The target was a CdiI immunity protein domain-containing protein from Pseudomonas, possibly a single domain of it: MLMHPYLNVSYNPSLGHFLGGFDIYDREESLGVELSEYDPECPSDREFLISRFIVKRFAALSYRHKFVLFLVLEEALDSDSSIFSEILEHDPMSPSSLPPGWDEMENPRAFFEDVYLKLSEAWVDDLYKASREDFSTW

The starting binder was a nanobody (VHH) of 117 residues: EVQLVESGGGLVQPGGSLTLSCAASGFKLSSYNTAWYRQAPGKKRELVAYIHTDGKGVYMKSVKGRFTISRDNAKNSVYLQMNSLRAEDTAVYYCAAAKFLFAPAYWGQGTLVTVSS

Here is the predicted structure of the unmutated complex.
Amino acid sequence: MLMHPYLNVSYNPSLGHFLGGFDIYDREESLGVELSEYDPECPSDREFLISRFIVKRFAALSYRHKFVLFLVLEEALDSDSSIFSEILEHDPMSPSSLPPGWDEMENPRAFFEDVYLKLSEAWVDDLYKASREDFSTW
Amino acid sequence: EVQLVESGGGLVQPGGSLTLSCAASGFKLSSYNTAWYRQAPGKKRELVAYIHTDGKGVYMKSVKGRFTISRDNAKNSVYLQMNSLRAEDTAVYYCAAAKFLFAPAYWGQGTLVTVSS
């Protein structure tokens, strides 16, 4: 059983794990200001956002954790596009929030397609190593 | 009928070059990521390179800088340009089409590449 890297529980990431670096709740004047300089629908800004707040954030994961996280994204991209707009919606009952305007992206799926592209490139050796193992032995 | 057909394999000396082709019929290759795998005698099949639907190529460490993957959607084809070939590149090369990197839906029959002096 693959364990969470920091908690004594199974590792079961969700699509929302990719957005954790953009959570500005209680950080509006620091992270929120930093993120306000970037448009997630602009390709060059998106490239920076993904590199800084997704690739770098997960760089210390083991190859097995990277593989499990990557499969979550693959499964999401194989499903109805509505999940990408839904994951960006603000939940006023949650102690988390995305930057202003992120719930209004015209094509939120394209953001996650770019995450997939970047991670598939950055992690190809780690992902391939994991893919050759028997998943049931983890 | 859905089919992938590889061609361009052959015998080549070390340091030489070959271009492999993968032509699809019965479906649009533009809707799929396409990968090249290879299998040397007595070894497991291994990923070589793949190309996303948007045209970005991704390479395993062993071939990066020597191989180039490309696609031509008008010809419903993907190509692998192999340069600076080495004896360890000797293998049967397979084309595979998949929506995602590690879930191939269709496989070709393979084309043999032999690198020998």

The site was a helical surface of the target, taking in the acidic E74 and D78 and a stretch from Y116 to S131. The nanobody's CDR2 lay against target Y116, L117, S120, E121 and V124, its framework met D125 and Y128, and its CDR3 reached from the acidic residues to L127, Y128 and S131. Residues are numbered sequentially along each chain, not by an antibody scheme. All structures and effects on binding described here were computed, and none was measured in a laboratory. Each trial made one or more replacements in the template, meaning the best design up to that point, and was compared with it.

The first trial combined Y50T in CDR2 with F102Y in CDR3. Binder Y50 had hydrogen-bonded to target S120, while F102 had rested against target L127, Y128 and S131. The variant was expected to be a much weaker binder, and the starting design remained the template. The model could not place it reliably, so there were no new contacts to read. A smaller residue at 50 or a hydroxyl in the largely nonpolar surroundings of 102 might have been responsible.

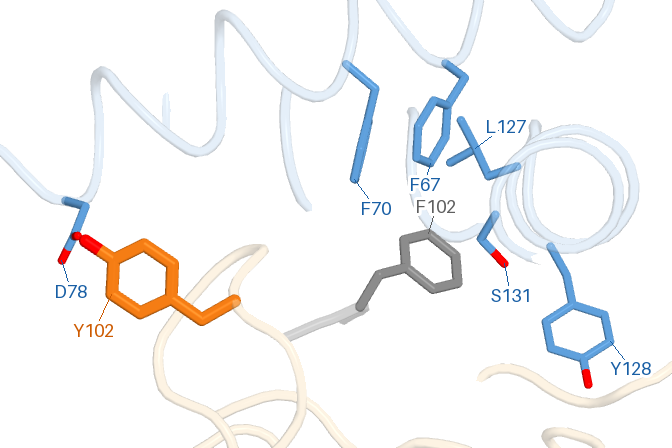
F102Y, laid onto the earlier design's pose, with the old side chain in gray, the new one in orange, and target residues including L127, Y128 and S131 in blue. Dashes in these pictures mark polar contacts in a single prediction; the text counts only contacts that most of the models share.

Trial 2 made the CDR3 replacement F100R, where the phenylalanine had touched target E74, L77, D78 and Y116. It was predicted to boost binding greatly, and the variant became the template. The arginine stayed against E74 and formed salt bridges with target E75 and D78. Elsewhere, binder Y37 met target Y128, and binder Y50 lost its original hydrogen bond to S120. A positive charge probably suited this cluster of carboxylates much better than an uncharged ring did.

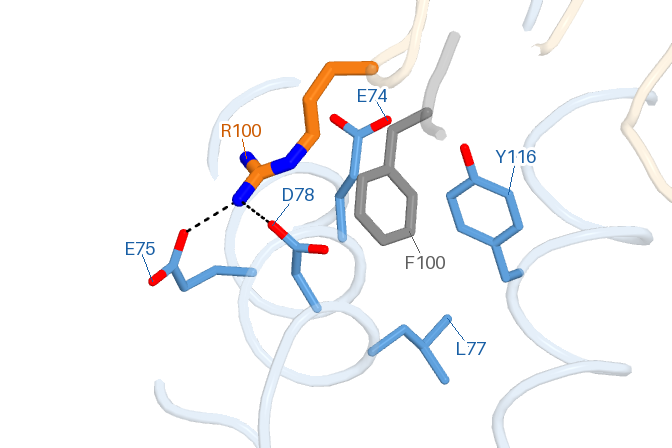
F100R beside target E74, E75, L77, D78 and Y116.

In trial 3, R100K exchanged that arginine, with its salt bridges to target E75 and D78, for lysine. The calculation favored neither, so arginine stayed. Lysine made the same salt bridges and lay against E74 and D78, suggesting that the charge mattered more than the shape of the group carrying it.

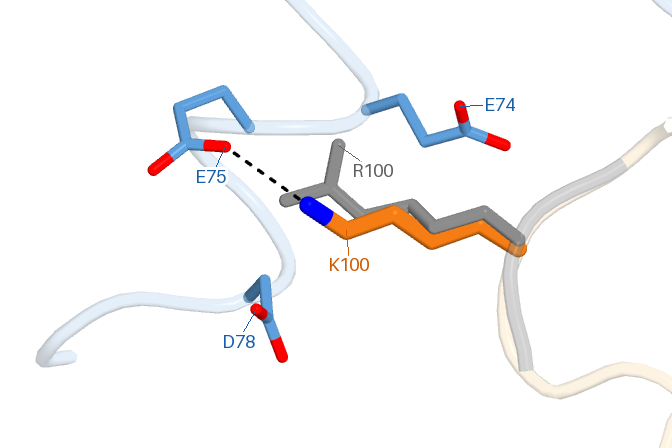
R100K with target E74, E75 and D78.

Trial 4, Y50F, removed the hydroxyl from a tyrosine that in this template hydrogen-bonded to the backbone of target S120. The replacement was expected to help and was carried forward. F50 gave up the hydrogen bond and leaned on target V124. A polar group must shed water to enter an interface, and this hydroxyl's bond may not have repaid that cost.

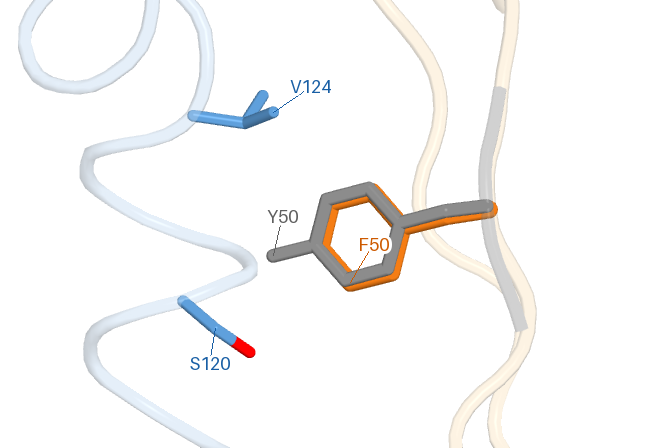
Y50F near target S120 and V124.

Two CDR2 replacements, D54F and V58H, made up trial 5. Binder D54 had touched target L117, and V58 had sat against target E121 and V124. The calculation strongly disfavored the pair, and it was dropped. F54 spread across target E113, Y116 and L117, but H58 kept only E121. Binder K56 also lost its packing against L117 and E121, and binder M60 parted from V124. Either larger side chain could have disturbed its neighbors, apparently at a cost that the added contacts did not cover.

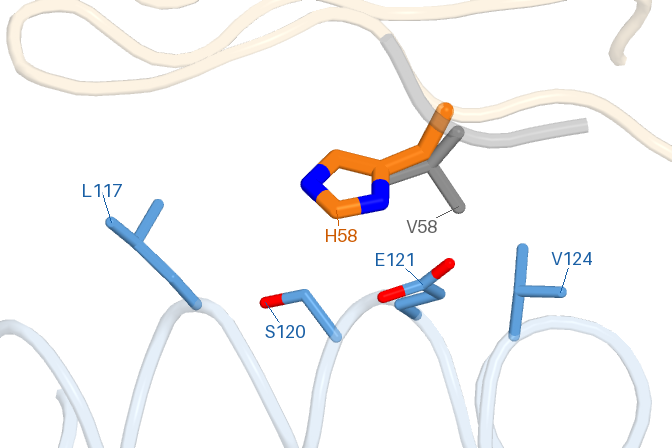
V58H among target L117, S120, E121 and V124.

Trial 6 tested Y59F at a CDR2 position that only grazed target V124. Predicted binding was essentially unchanged, and the template kept its tyrosine. The phenylalanine was just as peripheral, so the hydroxyl probably had little part in the interface.

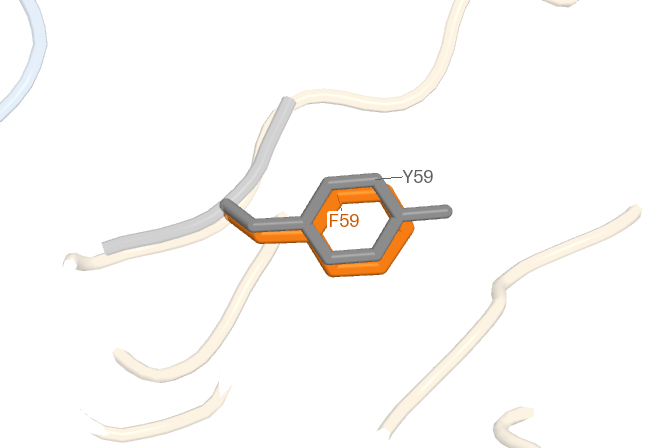
Y59F, with no target residue close enough to be drawn.

In trial 7, V58L added one carbon to the side chain that lay against target E121 and V124. By the model, this variant was far less likely to bind, and valine was retained. Leucine itself reached S120, E121 and V124, but binder F50 and M60 lost contact with V124, and binder Y37 with target Y128. The longer, differently branched side chain may have propped the surfaces apart, gaining contact for itself at its neighbors' expense.

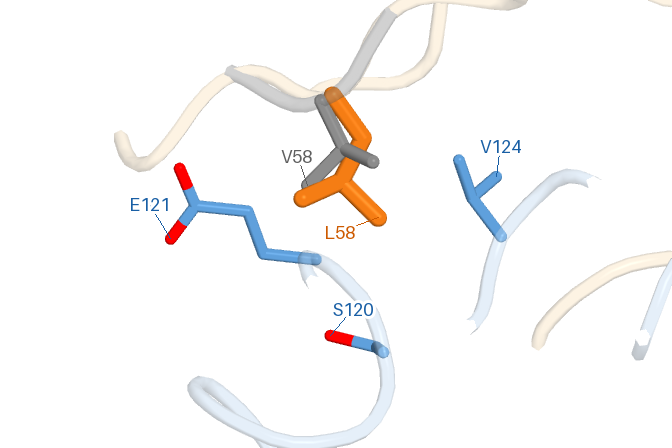
V58L against target S120, E121 and V124.

Trial 8 repeated R100K, now alongside F50, with the arginine again touching target E74 and pairing with E75 and D78. It was expected neither to help nor to hurt, and the template stood. Lysine kept the E74 contact and the E75 salt bridge, though not the one to D78. A positive charge near the acidic patch seemed to be enough, even with a different pairing.

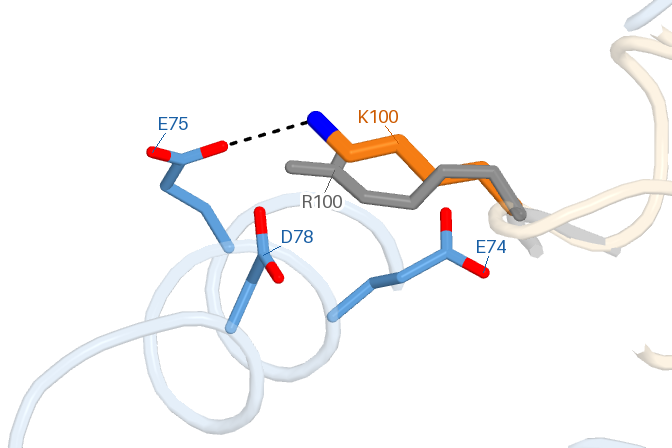
R100K beside target E74, E75 and D78.

Trial 9 joined F50N to R100K, replacing the ring that touched target V124 and the arginine that bridged to E75 and D78. The variant was expected to bind about as well as the template and was not adopted. N50 had no stable contact with the target, while K100 preserved the salt bridges. Binder K44 gained contact with target R132, and binder V58 with S120. Since R100K alone had been neutral, the ring at 50 appeared dispensable, and the earlier gain from Y50F may have owed more to losing the tyrosine hydroxyl than to touching V124.

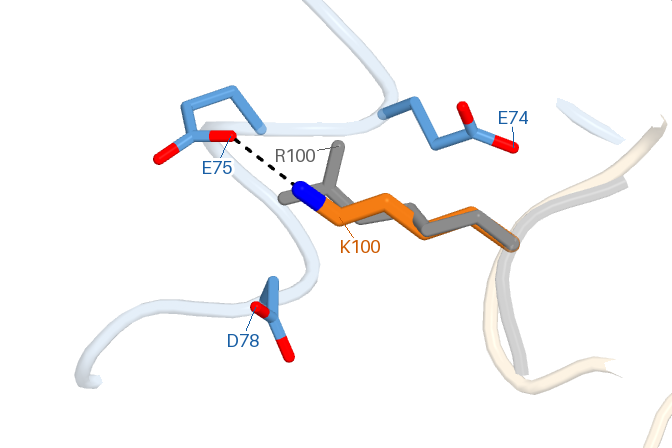
The R100K replacement with target E74, E75 and D78.

Trial 10 paired D54V in CDR2 with L101M in CDR3. Binder D54 had lain against target L117, while L101 had touched target F70 and made a backbone hydrogen bond to E74. The calculation favored this variant, which became the template. V54 still met L117, and M101 kept the leucine's contacts while extending to target S120 and V124. Binder V58 gained S120, and F50 lost V124. Valine plausibly made a better neighbor for a leucine than a charged aspartate had, and flexible methionine may have filled more of the space beside F70, but neither replacement was tested alone, so the credit could not be divided.

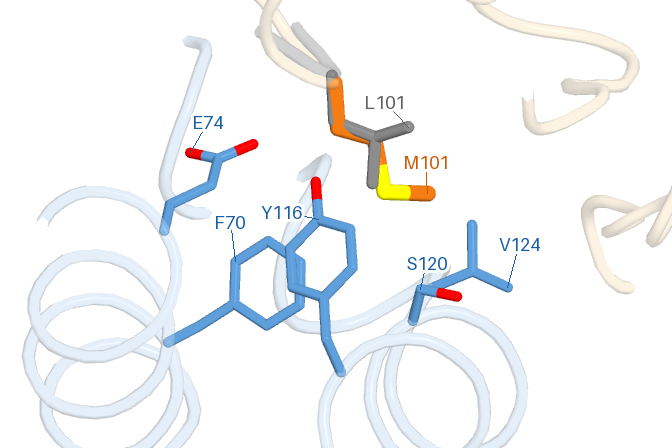
L101M among target F70, E74, Y116, S120 and V124.

In trial 11, M101H and F102W altered adjacent CDR3 residues. The methionine had contacted target F70, S120 and V124, and the phenylalanine had nestled among target F67, L127, Y128 and S131. Together the replacements were predicted to diminish binding sharply, and neither was kept. H101 hydrogen-bonded to target E74 but lost the methionine's packing, W102 touched only Y128, and binder R100 lost its salt bridge to E75. The loop had probably surrendered too much nonpolar contact for a hydrogen bond to compensate.

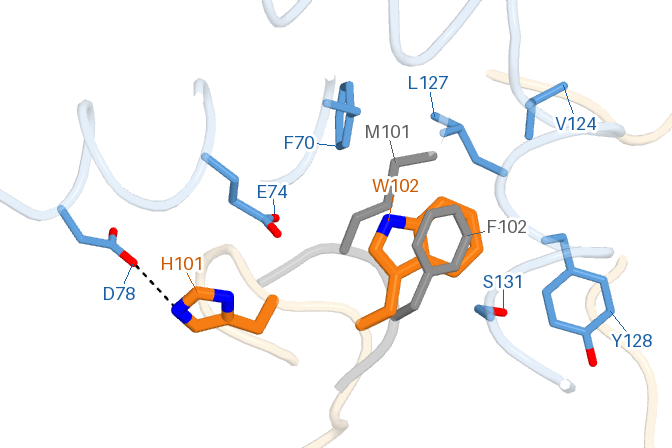
M101H and F102W with target residues including F70, E74, V124, L127 and Y128.

Trial 12 brought R100K into the template carrying V54 and M101, where the arginine still touched target E74 and bridged to E75 and D78. The model rated the variant about equally likely to bind, so R100 remained. Lysine reproduced those salt bridges, again consistent with a preference for charge over a particular residue.

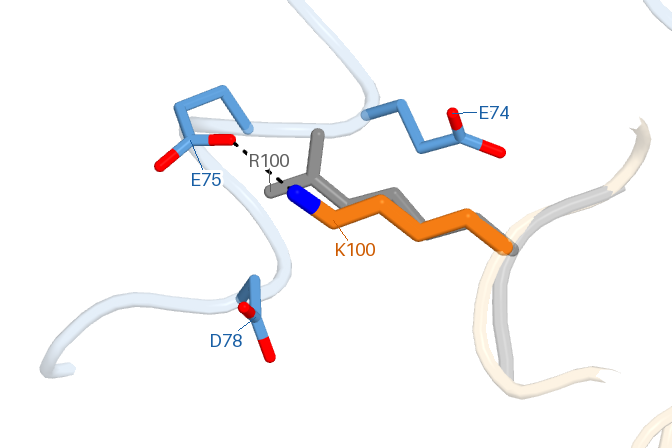
R100K facing target E74, E75 and D78.

Trial 13 introduced V58K where the valine now contacted target S120, E121 and V124. This was expected to hurt badly, and the template was unchanged. Lysine touched only E121 and formed no salt bridge with it. Binder Y37 and R45 lost their interactions with target Y128, and binder V54 lost L117. Despite the nearby glutamate, this position seemed to call for a compact nonpolar side chain, as the leucine and histidine variants had also suggested.

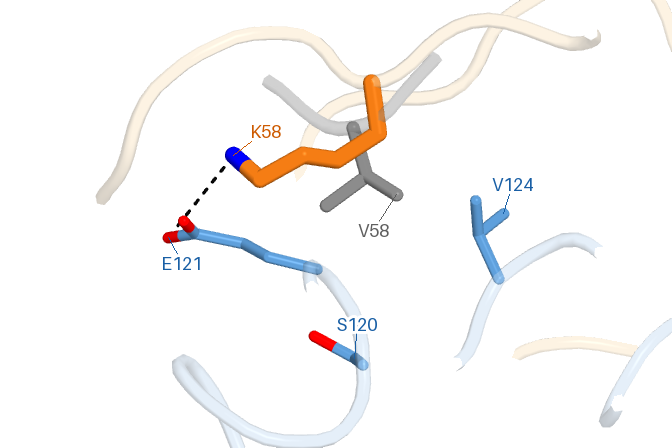
V58K near target S120, E121 and V124.

In trial 14, M101W put a large aromatic group in place of the methionine lying against target F70, S120 and V124. The result was expected to be a weaker binder and was set aside. Tryptophan touched the same residues and kept the backbone hydrogen bond to E74, so the contacts did not explain the decline. Its rigid bulk may simply have fitted less comfortably.

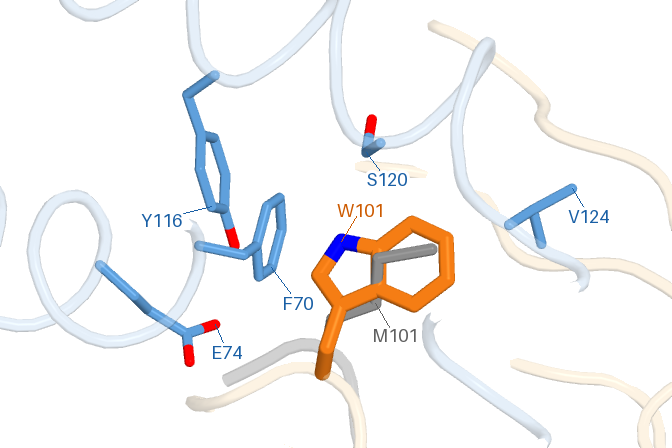
M101W with target F70, E74, Y116, S120 and V124.

Trial 15 combined M101V with F102W, changing the residues that covered target F70, S120 and V124 and target F67, L127, Y128 and S131, respectively. The pair was heavily disfavored by the calculation and was discarded. This time W102 kept all of the phenylalanine's partners and added F70, whereas V101 retained only its backbone hydrogen bond to E74. Binder Y37, V58 and M60 lost contact with target Y128, S120 and V124, in that order. Valine was probably too short to stand in for methionine, although crowding by tryptophan could also have contributed.

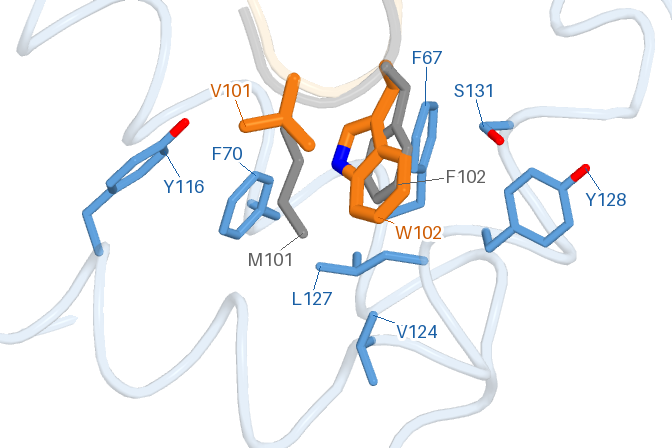
M101V and F102W amid target residues including F67, F70, V124, L127 and Y128.

Trial 16, M101N, placed a short polar side chain where methionine had met target F70, S120 and V124. It was predicted to diminish binding, and methionine stayed. Asparagine hydrogen-bonded to target Y116 but lost that packing and the backbone bond to E74. Binder K56 gained a hydrogen bond to the backbone of target L117, while V58 lost S120. New polar bonds apparently did not make up for the missing nonpolar contact.

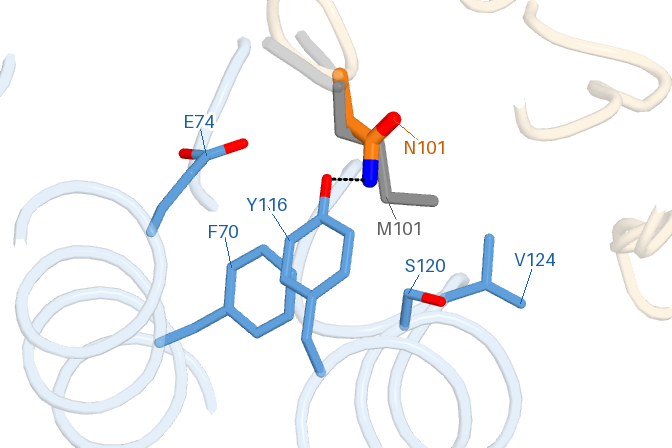
M101N beside target F70, E74, Y116, S120 and V124.

The best design overall was the template from trial 10, which carried Y50F, D54V, F100R and L101M. It had a confidently modelled interface and was expected to be a much stronger binder than the start. Its sequence was: EVQLVESGGGLVQPGGSLTLSCAASGFKLSSYNTAWYRQAPGKKRELVAFIHTVGKGVYMKSVKGRFTISRDNAKNSVYLQMNSLRAEDTAVYYCAAAKRMFAPAYWGQGTLVTVSS

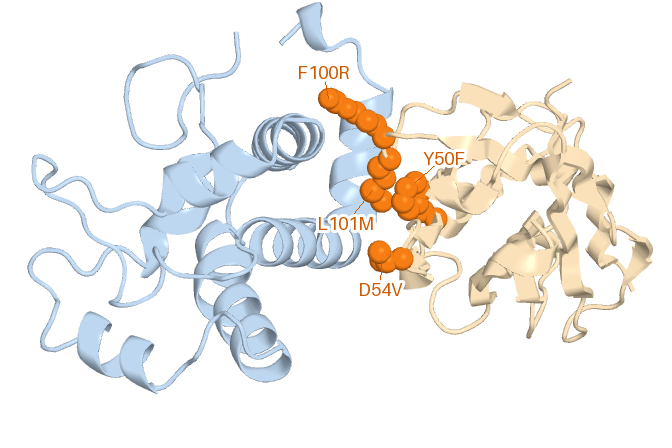
The whole final complex, with the target in pale blue, the binder in pale orange and the side chains that differ from the start as orange spheres.

Against this target, the predictions favored a CDR3 that set a positive charge next to nonpolar side chains. The clearest gain came at binder position 100, where arginine or lysine could pair with the acidic patch of target E74, E75 and D78. At 101, methionine reaching target F70, S120 and V124 was preferred to bulky tryptophan or polar asparagine. At 102, phenylalanine fitted among target F67, L127, Y128 and S131, and variants with tyrosine or tryptophan there fared much worse, though always alongside another replacement.

In CDR2, the predictions favored a compact valine at 58, against target S120, E121 and V124, and every variant with a larger side chain there was strongly disfavored. Phenylalanine was preferred to tyrosine at 50, and valine at 54, beside target L117, was favored in combination with M101. The rest of the modelled interface depended on positions that were never varied: binder H52 on target Y116, L117 and S120, binder K56 paired with E121, and framework Y37, R45, L47, M60 and K61 around target D125 and Y128. By the model, the replacements to avoid were those that traded nonpolar packing for a hydrogen bond, or that loosened their neighbors' hold on target V124 and Y128.